# Nanobody design against a Prunus cystatin domain-containing protein

The target, a cystatin domain-containing protein from Prunus: MSSLKKCFPLTSLLILFVTAASATEPPVVHRPWVLLDPNDPNVINAAKFAVLEYNKNVTSSSNKLLFQKVNWCEYAYLAGDFYGLDIAAKNESLPSPPQNYIVGVWARFFRPMKLKGFRKATKGE

The starting nanobody, numbered sequentially: QVQLQESGGGLVQAGGSLRLSCAASGRTFRRITLGWYRQAPGKERELVATISRGGVTDYADSVRGRFTIARDNAKNTVYLQMNSLNPEDTAVYYCNARHRFEEFIGPGDYWGQGTQVTVSS

Modelled complex:
């Protein structure tokens, strides 16, 4: 019989949610966002993955993006590596210059990377 | 995450001025959009002013020209200078912070507990 029940993540998550929700306001959790080098190979790999993953979901090849560069990266550990990215990407089907996108990528050990969000940056962002 | 603490509220005569301060804890202060919201009795919370990471400001029409938002990244503080106050400005004022990457992993906004501003005629 498997002993995996001792480390079952669902049970641990349920306990944490119940205690946080039932008695008091959740405590403020300081998430240490750390600035990373935009040219770090792991950052670049996360950014390229994000653009490829985004492109899988566009309905027309004229809407696909070409990765240009990482403008900014912040990192947090969340049961794996989490990359918050500001990237430049270009729709090469249009004459417009590259645009900036706000992107989230989750990279867990021994699992495929996951795109958590991909949106155009707003002015001032 | 970010903790926010407002100060500087109080009672003031119409035509007067106040400066609100909001101290932010956390190492990511320079990477967040900061704002002030207010809620008058019986009304919904409304946006007053925002200041982006890059310093771009925006104001509600009702306060444009009278209020100024500013940020001091060295002190981890955002300010709201309120001039030419009138009784319609009476409200609880809330500091708000939005970290642009938190939206992908948790709550998008952080709020202070509020500071009362009362403008008497």

Every structure and outcome here is a computed prediction; binding has not been measured.

## Round 1: Thr28→Phe/Phe101→Ser/Phe104→His

In the binder's CDR3, Phe101 lies against target Trp33, Trp72, Glu74, Gly84, Leu85 and Ile102, while Phe104 covers target Phe82, Ile102 to Gly104, Lys116 and Gly117. CDR1's Thr28 grazes target Glu74. The swaps are predicted to destabilize the complex. No reliable pose emerges, probably because polar replacements suit this largely nonpolar surface poorly.

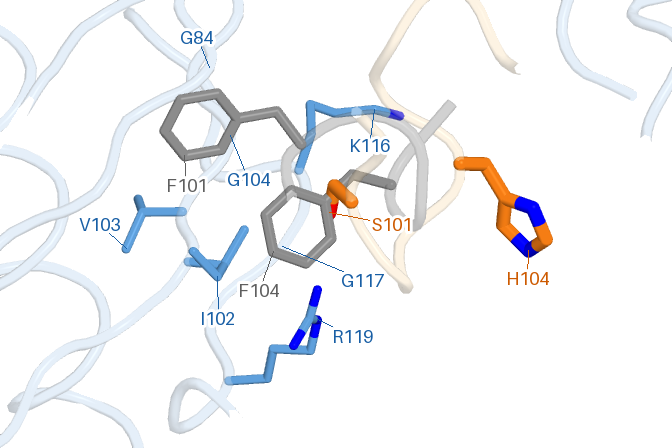
Phe104→His/Phe101→Ser, with old side chains gray, new ones orange, and target residues including Gly84, Ile102 and Gly104 blue. Only one of the repeated predictions is pictured each time, with dashes for its possible hydrogen bonds; some don't hold up in repeat predictions, and the text doesn't count them.

## Round 2: Pro107→Arg

CDR3's Pro107 has no lasting target contact. Arginine is predicted to be beneficial and is kept. It meets target His30 and hydrogen-bonds to the neighboring Val29 backbone, apparently using its length to gain a foothold.

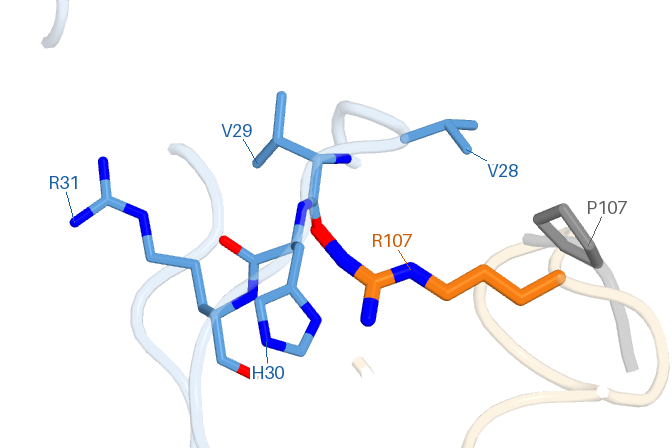
Pro107→Arg beside target Val28 through Arg31.

## Round 3: Ser52→Tyr/Phe101→Met/Phe104→Met

CDR2's Ser52 hydrogen-bonds to the backbone of target Gly124, and both phenylalanines cover the target's strands. The combination is predicted to be neutral and is not kept. Tyr52 touches target Gly124 and Glu125 without that bond. The methionines retain most of the old contacts, suggesting that flexible hydrophobic chains can stand in for rings.

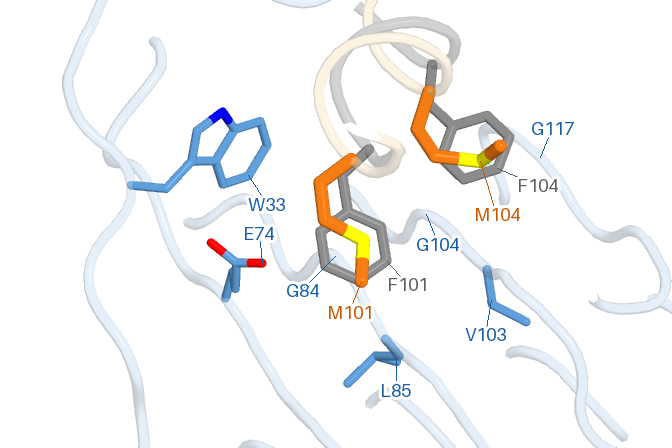
Phe104→Met/Phe101→Met among target residues including Trp33, Gly84 and Gly104.

## Round 4: Val56→Asp/Arg107→Pro

CDR2's Val56 rests against target Lys123 and Gly124, while Arg107 holds target Val29 and His30. The calculation disfavors this pair. The binder shifts, and Asp56 hydrogen-bonds to the target's Gly124 backbone. Proline gives up the arginine's contacts, a likely cost given round 2.

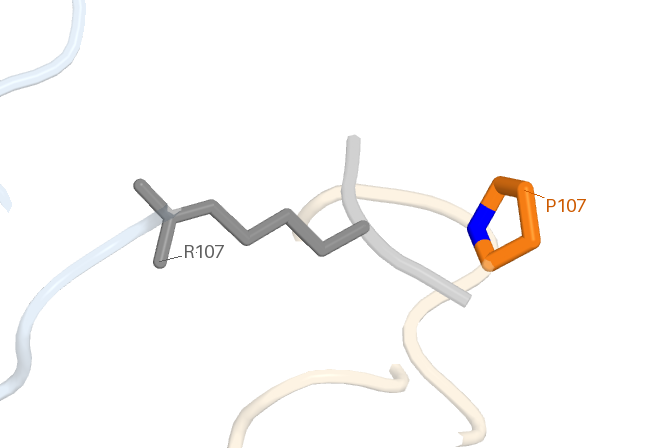
Arg107→Pro, with the old binder superimposed on the new pose and no target residue near enough to draw.

## Round 5: Arg30→Ser/Ser52→Thr/Glu103→Lys

CDR1's Arg30 has no regular partner, Ser52 bonds to target Gly124, and CDR3's Glu103 forms a salt bridge with target Arg119. This variant is expected to be a stronger binder and becomes the best design so far.

Thr52 keeps the hydrogen bond, binder Gly54 adds another to target Gly124, and binder Arg53 reaches target Glu125. Ser30 and Lys103 make no lasting contact, and binder Glu102 stops leaning on target Trp33. A better-seated CDR2 may outweigh the lost salt bridge, though no single swap can be credited.

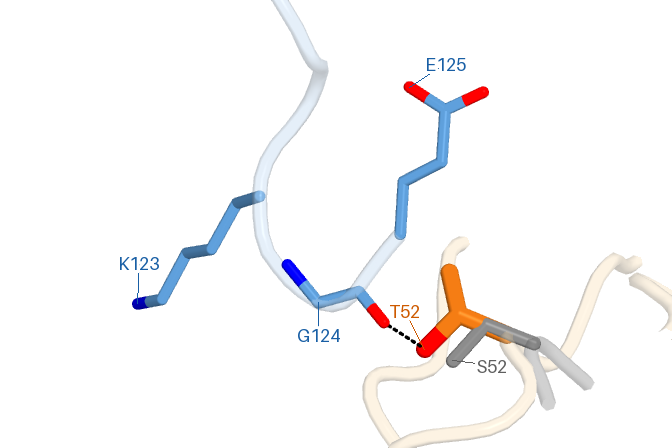
Ser52→Thr beside target Lys123, Gly124 and Glu125.

## Round 6: Arg98→Lys/His99→Leu

In CDR3, Arg98 has no steady partner, whereas His99 touches target Trp33 and hydrogen-bonds to target Glu74. The pair is predicted to stabilize the complex greatly and is carried forward.

Neither new residue engages the target consistently. Instead, CDR1's Arg27 and Phe29 settle against target Trp33, and Arg27 takes over the salt bridge to target Glu74 from binder Arg31. Removing the histidine may make room for CDR1.

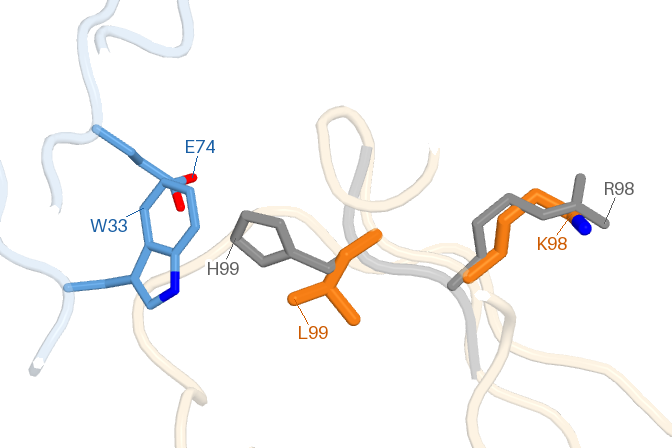
His99→Leu/Arg98→Lys with target Trp33 and Glu74.

## Round 7: Phe29→Ile

Binder Phe29 now nestles among target Trp33, Val34, Leu35 and Glu74. Isoleucine is predicted to be strongly deleterious. It holds none of these contacts, and binder Ser30 and Arg31 lose hydrogen bonds to the target. The shorter, branched chain presumably cannot span the patch.

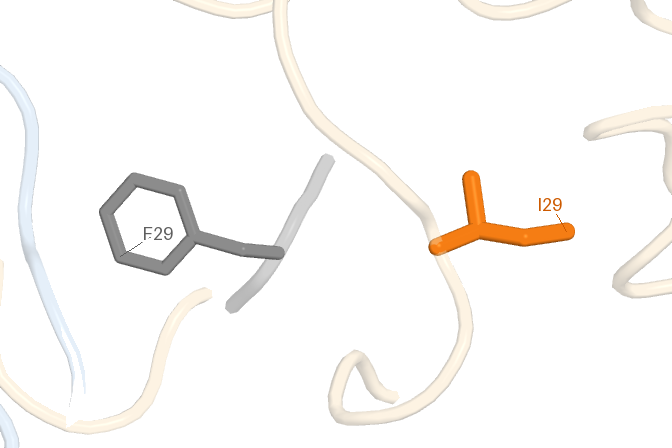
Phe29→Ile, with the old binder overlaid on the new pose and no target residue within drawing range.

## Round 8: Arg27→Gln/Phe29→Tyr/Ile105→Gln

Arg27 and Phe29 both engage target Trp33 and Glu74, while CDR3's Ile105 sits against target Trp33, Leu78 and Phe82. A much weaker binder is expected. Gln105 keeps its neighbors and Gln27 bonds to the target's Trp33 backbone, but the salt bridge is gone and Tyr29 merely brushes target Trp72. The CDR1 losses and a polar group in a greasy patch could both contribute.

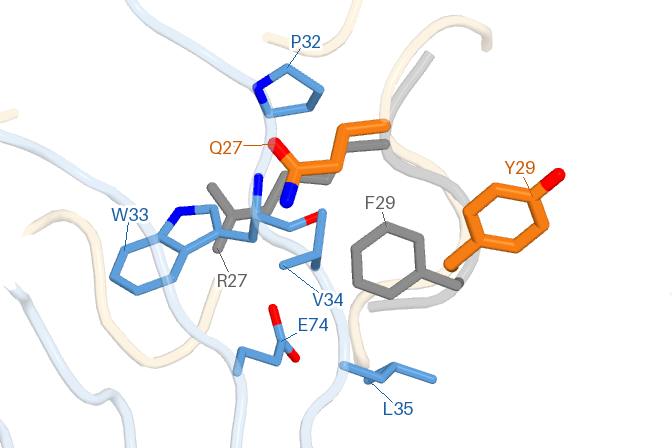
Phe29→Tyr/Arg27→Gln with target Pro32 through Leu35 and Glu74.

## Round 9: Ser30→Arg/Val56→Asp/Arg107→Pro

In the best design so far, Ser30 hydrogen-bonds to target Glu74, Val56 touches target Lys123, and Arg107 only skims target Trp33 and Leu78. These swaps are predicted to be very harmful. With no dependable pose, the cause is uncertain, though arginine may crowd the serine's site.

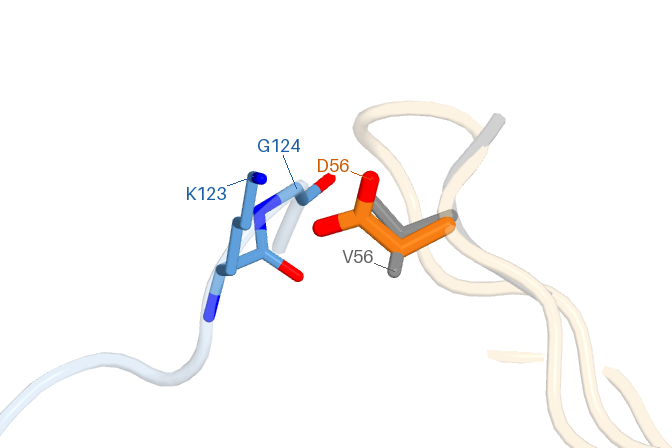
Val56→Asp, placed on the earlier design's pose, beside target Lys123 and Gly124.

## Round 10: Gly54→Glu/Val56→Asp/Arg107→Gly

Gly54 bonds backbone to backbone with target Gly124, Val56 meets target Lys123, and Arg107 makes glancing contacts. The calculation strongly disfavors the trio. The binder moves, the new residues make little contact, and Phe29 leaves target Trp33 to Leu35. Two added acids near target Glu125 may be repelled.

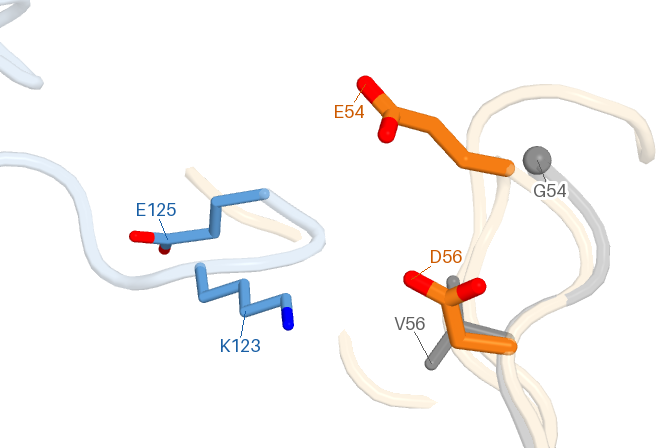
Val56→Asp/Gly54→Glu near target Lys123 and Glu125, with the old binder superimposed on the new pose.

## Round 11: Arg100→Ala/Phe101→Tyr

CDR3's Arg100 forms a salt bridge with target Asp86 and touches target Ile102 and Glu125; Phe101 covers the adjoining strands. The pair is predicted to be deleterious. Ala100 retains only target Ile102, and Tyr101 loses target Trp72 and Phe82. Binder Arg31 picks up the salt bridge, perhaps cushioning the loss.

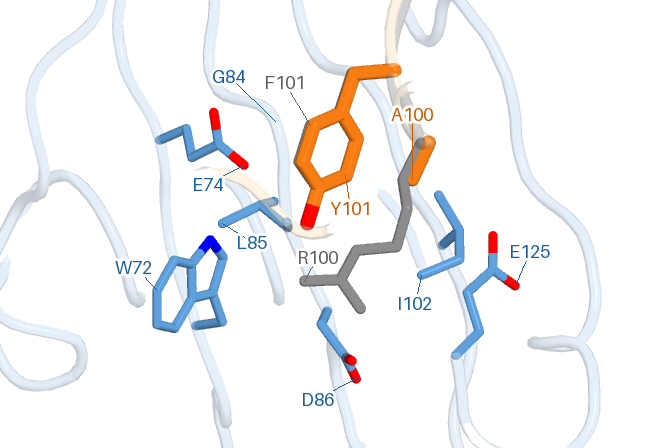
Phe101→Tyr/Arg100→Ala among target residues including Trp72, Asp86 and Ile102.

## Round 12: Ser30→His/Arg100→Asp/Phe101→Ser

Ser30 and Arg100 pair with target Glu74 and Asp86 respectively, and Phe101 lies across the strands. Together the swaps are predicted to destabilize the complex severely. No convincing pose remains, plausibly because an acid now faces target Asp86 and serine leaves the ring's site empty.

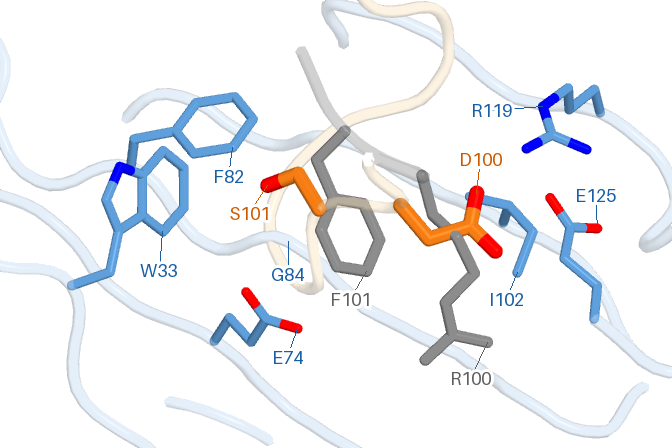
Phe101→Ser/Arg100→Asp, placed on the earlier design's pose, with target residues including Phe82, Gly84 and Ile102.

## Round 13: Ile105→Pro

Binder Ile105 occupies the patch formed by target Trp33, Leu78 and Phe82. The proline variant is expected to be a far weaker binder. It cannot be placed reliably; proline may both reduce hydrophobic contact and distort CDR3.

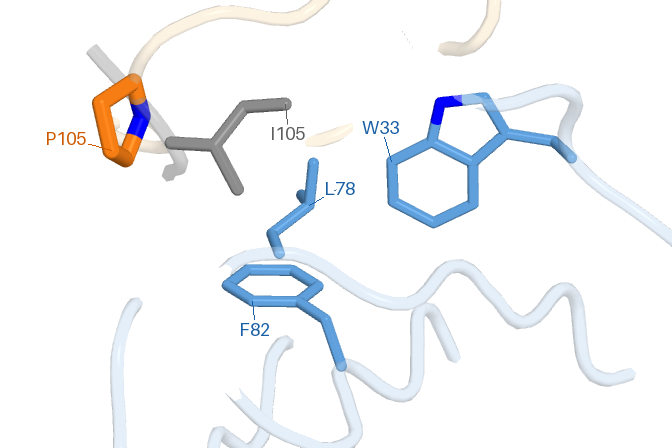
Ile105→Pro with target Trp33, Leu78 and Phe82.

## Round 14: Gly54→Ser

Binder Gly54 meets target Gly124 through a backbone hydrogen bond. Serine is predicted to be harmless, but glycine stays. The bond survives and a second forms to the same residue, perhaps merely replacing one to water.

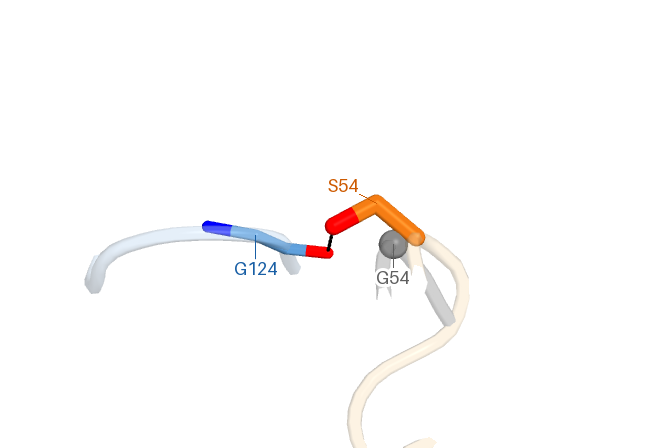
Gly54→Ser beside target Gly124.

## Round 15: Ser30→Tyr/Ile105→Arg

Ser30 bonds to target Glu74, and Ile105 contacts target Trp33, Leu78 and Phe82. This pair is heavily disfavored by the calculation. Tyr30 spreads over target Trp33, Leu35, Trp72 and Glu74, apparently displacing binder Phe29. Arg105 keeps only target Leu78, its charge probably ill suited to the patch.

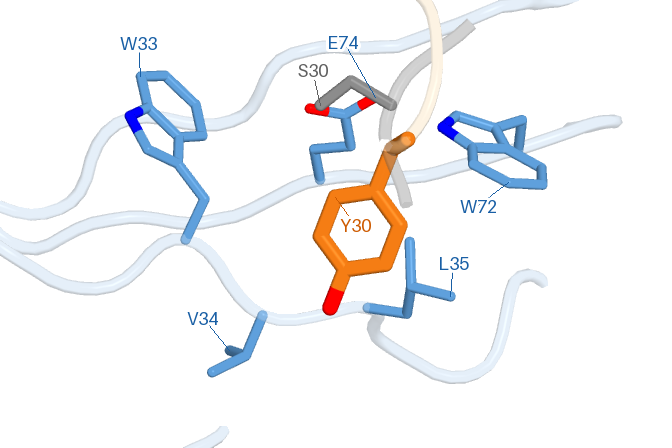
Ser30→Tyr with target Trp33 through Leu35, Trp72 and Glu74.

## Round 16: Phe101→His

Binder Phe101 contacts target Trp72, Glu74, Phe82, Gly84, Leu85 and Ile102. Histidine is predicted to be highly deleterious. It keeps most neighbors and bonds to the target's Leu85 backbone, but the pose changes and binder Phe29 loses target Trp33 to Leu35. Satisfying the polar ring may pull CDR1 out of place.

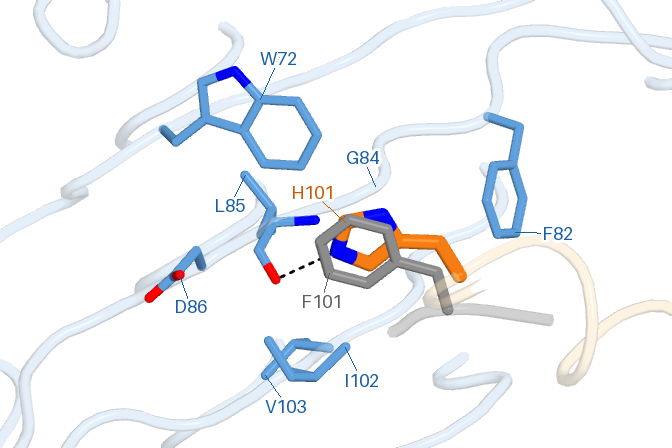
Phe101→His among target residues including Trp72, Phe82 and Leu85.

## What this target wants from a binder

The best design overall comes from round 6 and carries Arg30→Ser/Ser52→Thr/Arg98→Lys/His99→Leu/Glu103→Lys/Pro107→Arg. Its interface is modelled with confidence, and it is expected to be a much stronger binder than the starting nanobody.

Its sequence: QVQLQESGGGLVQAGGSLRLSCAASGRTFSRITLGWYRQAPGKERELVATITRGGVTDYADSVRGRFTIARDNAKNTVYLQMNSLNPEDTAVYYCNAKLRFEKFIGRGDYWGQGTQVTVSS

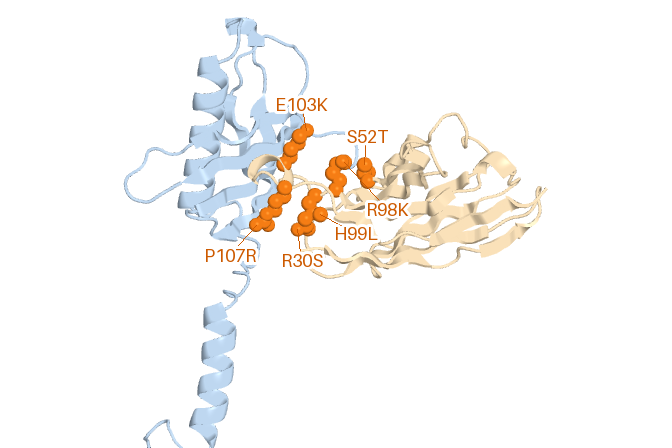
The whole final complex, with the target pale blue, the binder pale orange and side chains that differ from the start as orange spheres.

The predictions favor a hydrophobic CDR3, with binder Phe101 and Phe104 across the target's strands and Ile105 against target Trp33, Leu78 and Phe82. Methionines at 101 and 104 are tolerated in the one combination tried. CDR1 does best with phenylalanine at 29 and a small hydrogen-bonding serine at 30.

Around this core, the favored design pairs binder Arg27 and Arg100 with target Glu74 and Asp86, while Thr52 and a small residue at 54 hold the target's Gly124 backbone. Lys98 and Leu99 together seem to help indirectly, and arginine is preferred to proline at 107.

The predictions argue against isoleucine at binder position 29, histidine at 101 and proline at 105. Less certainly, since they appear only in combinations, they also disfavor serine or tyrosine at 101, polar residues at 105, aspartate at 56, losing Arg27 or Arg100, and bulk at 30.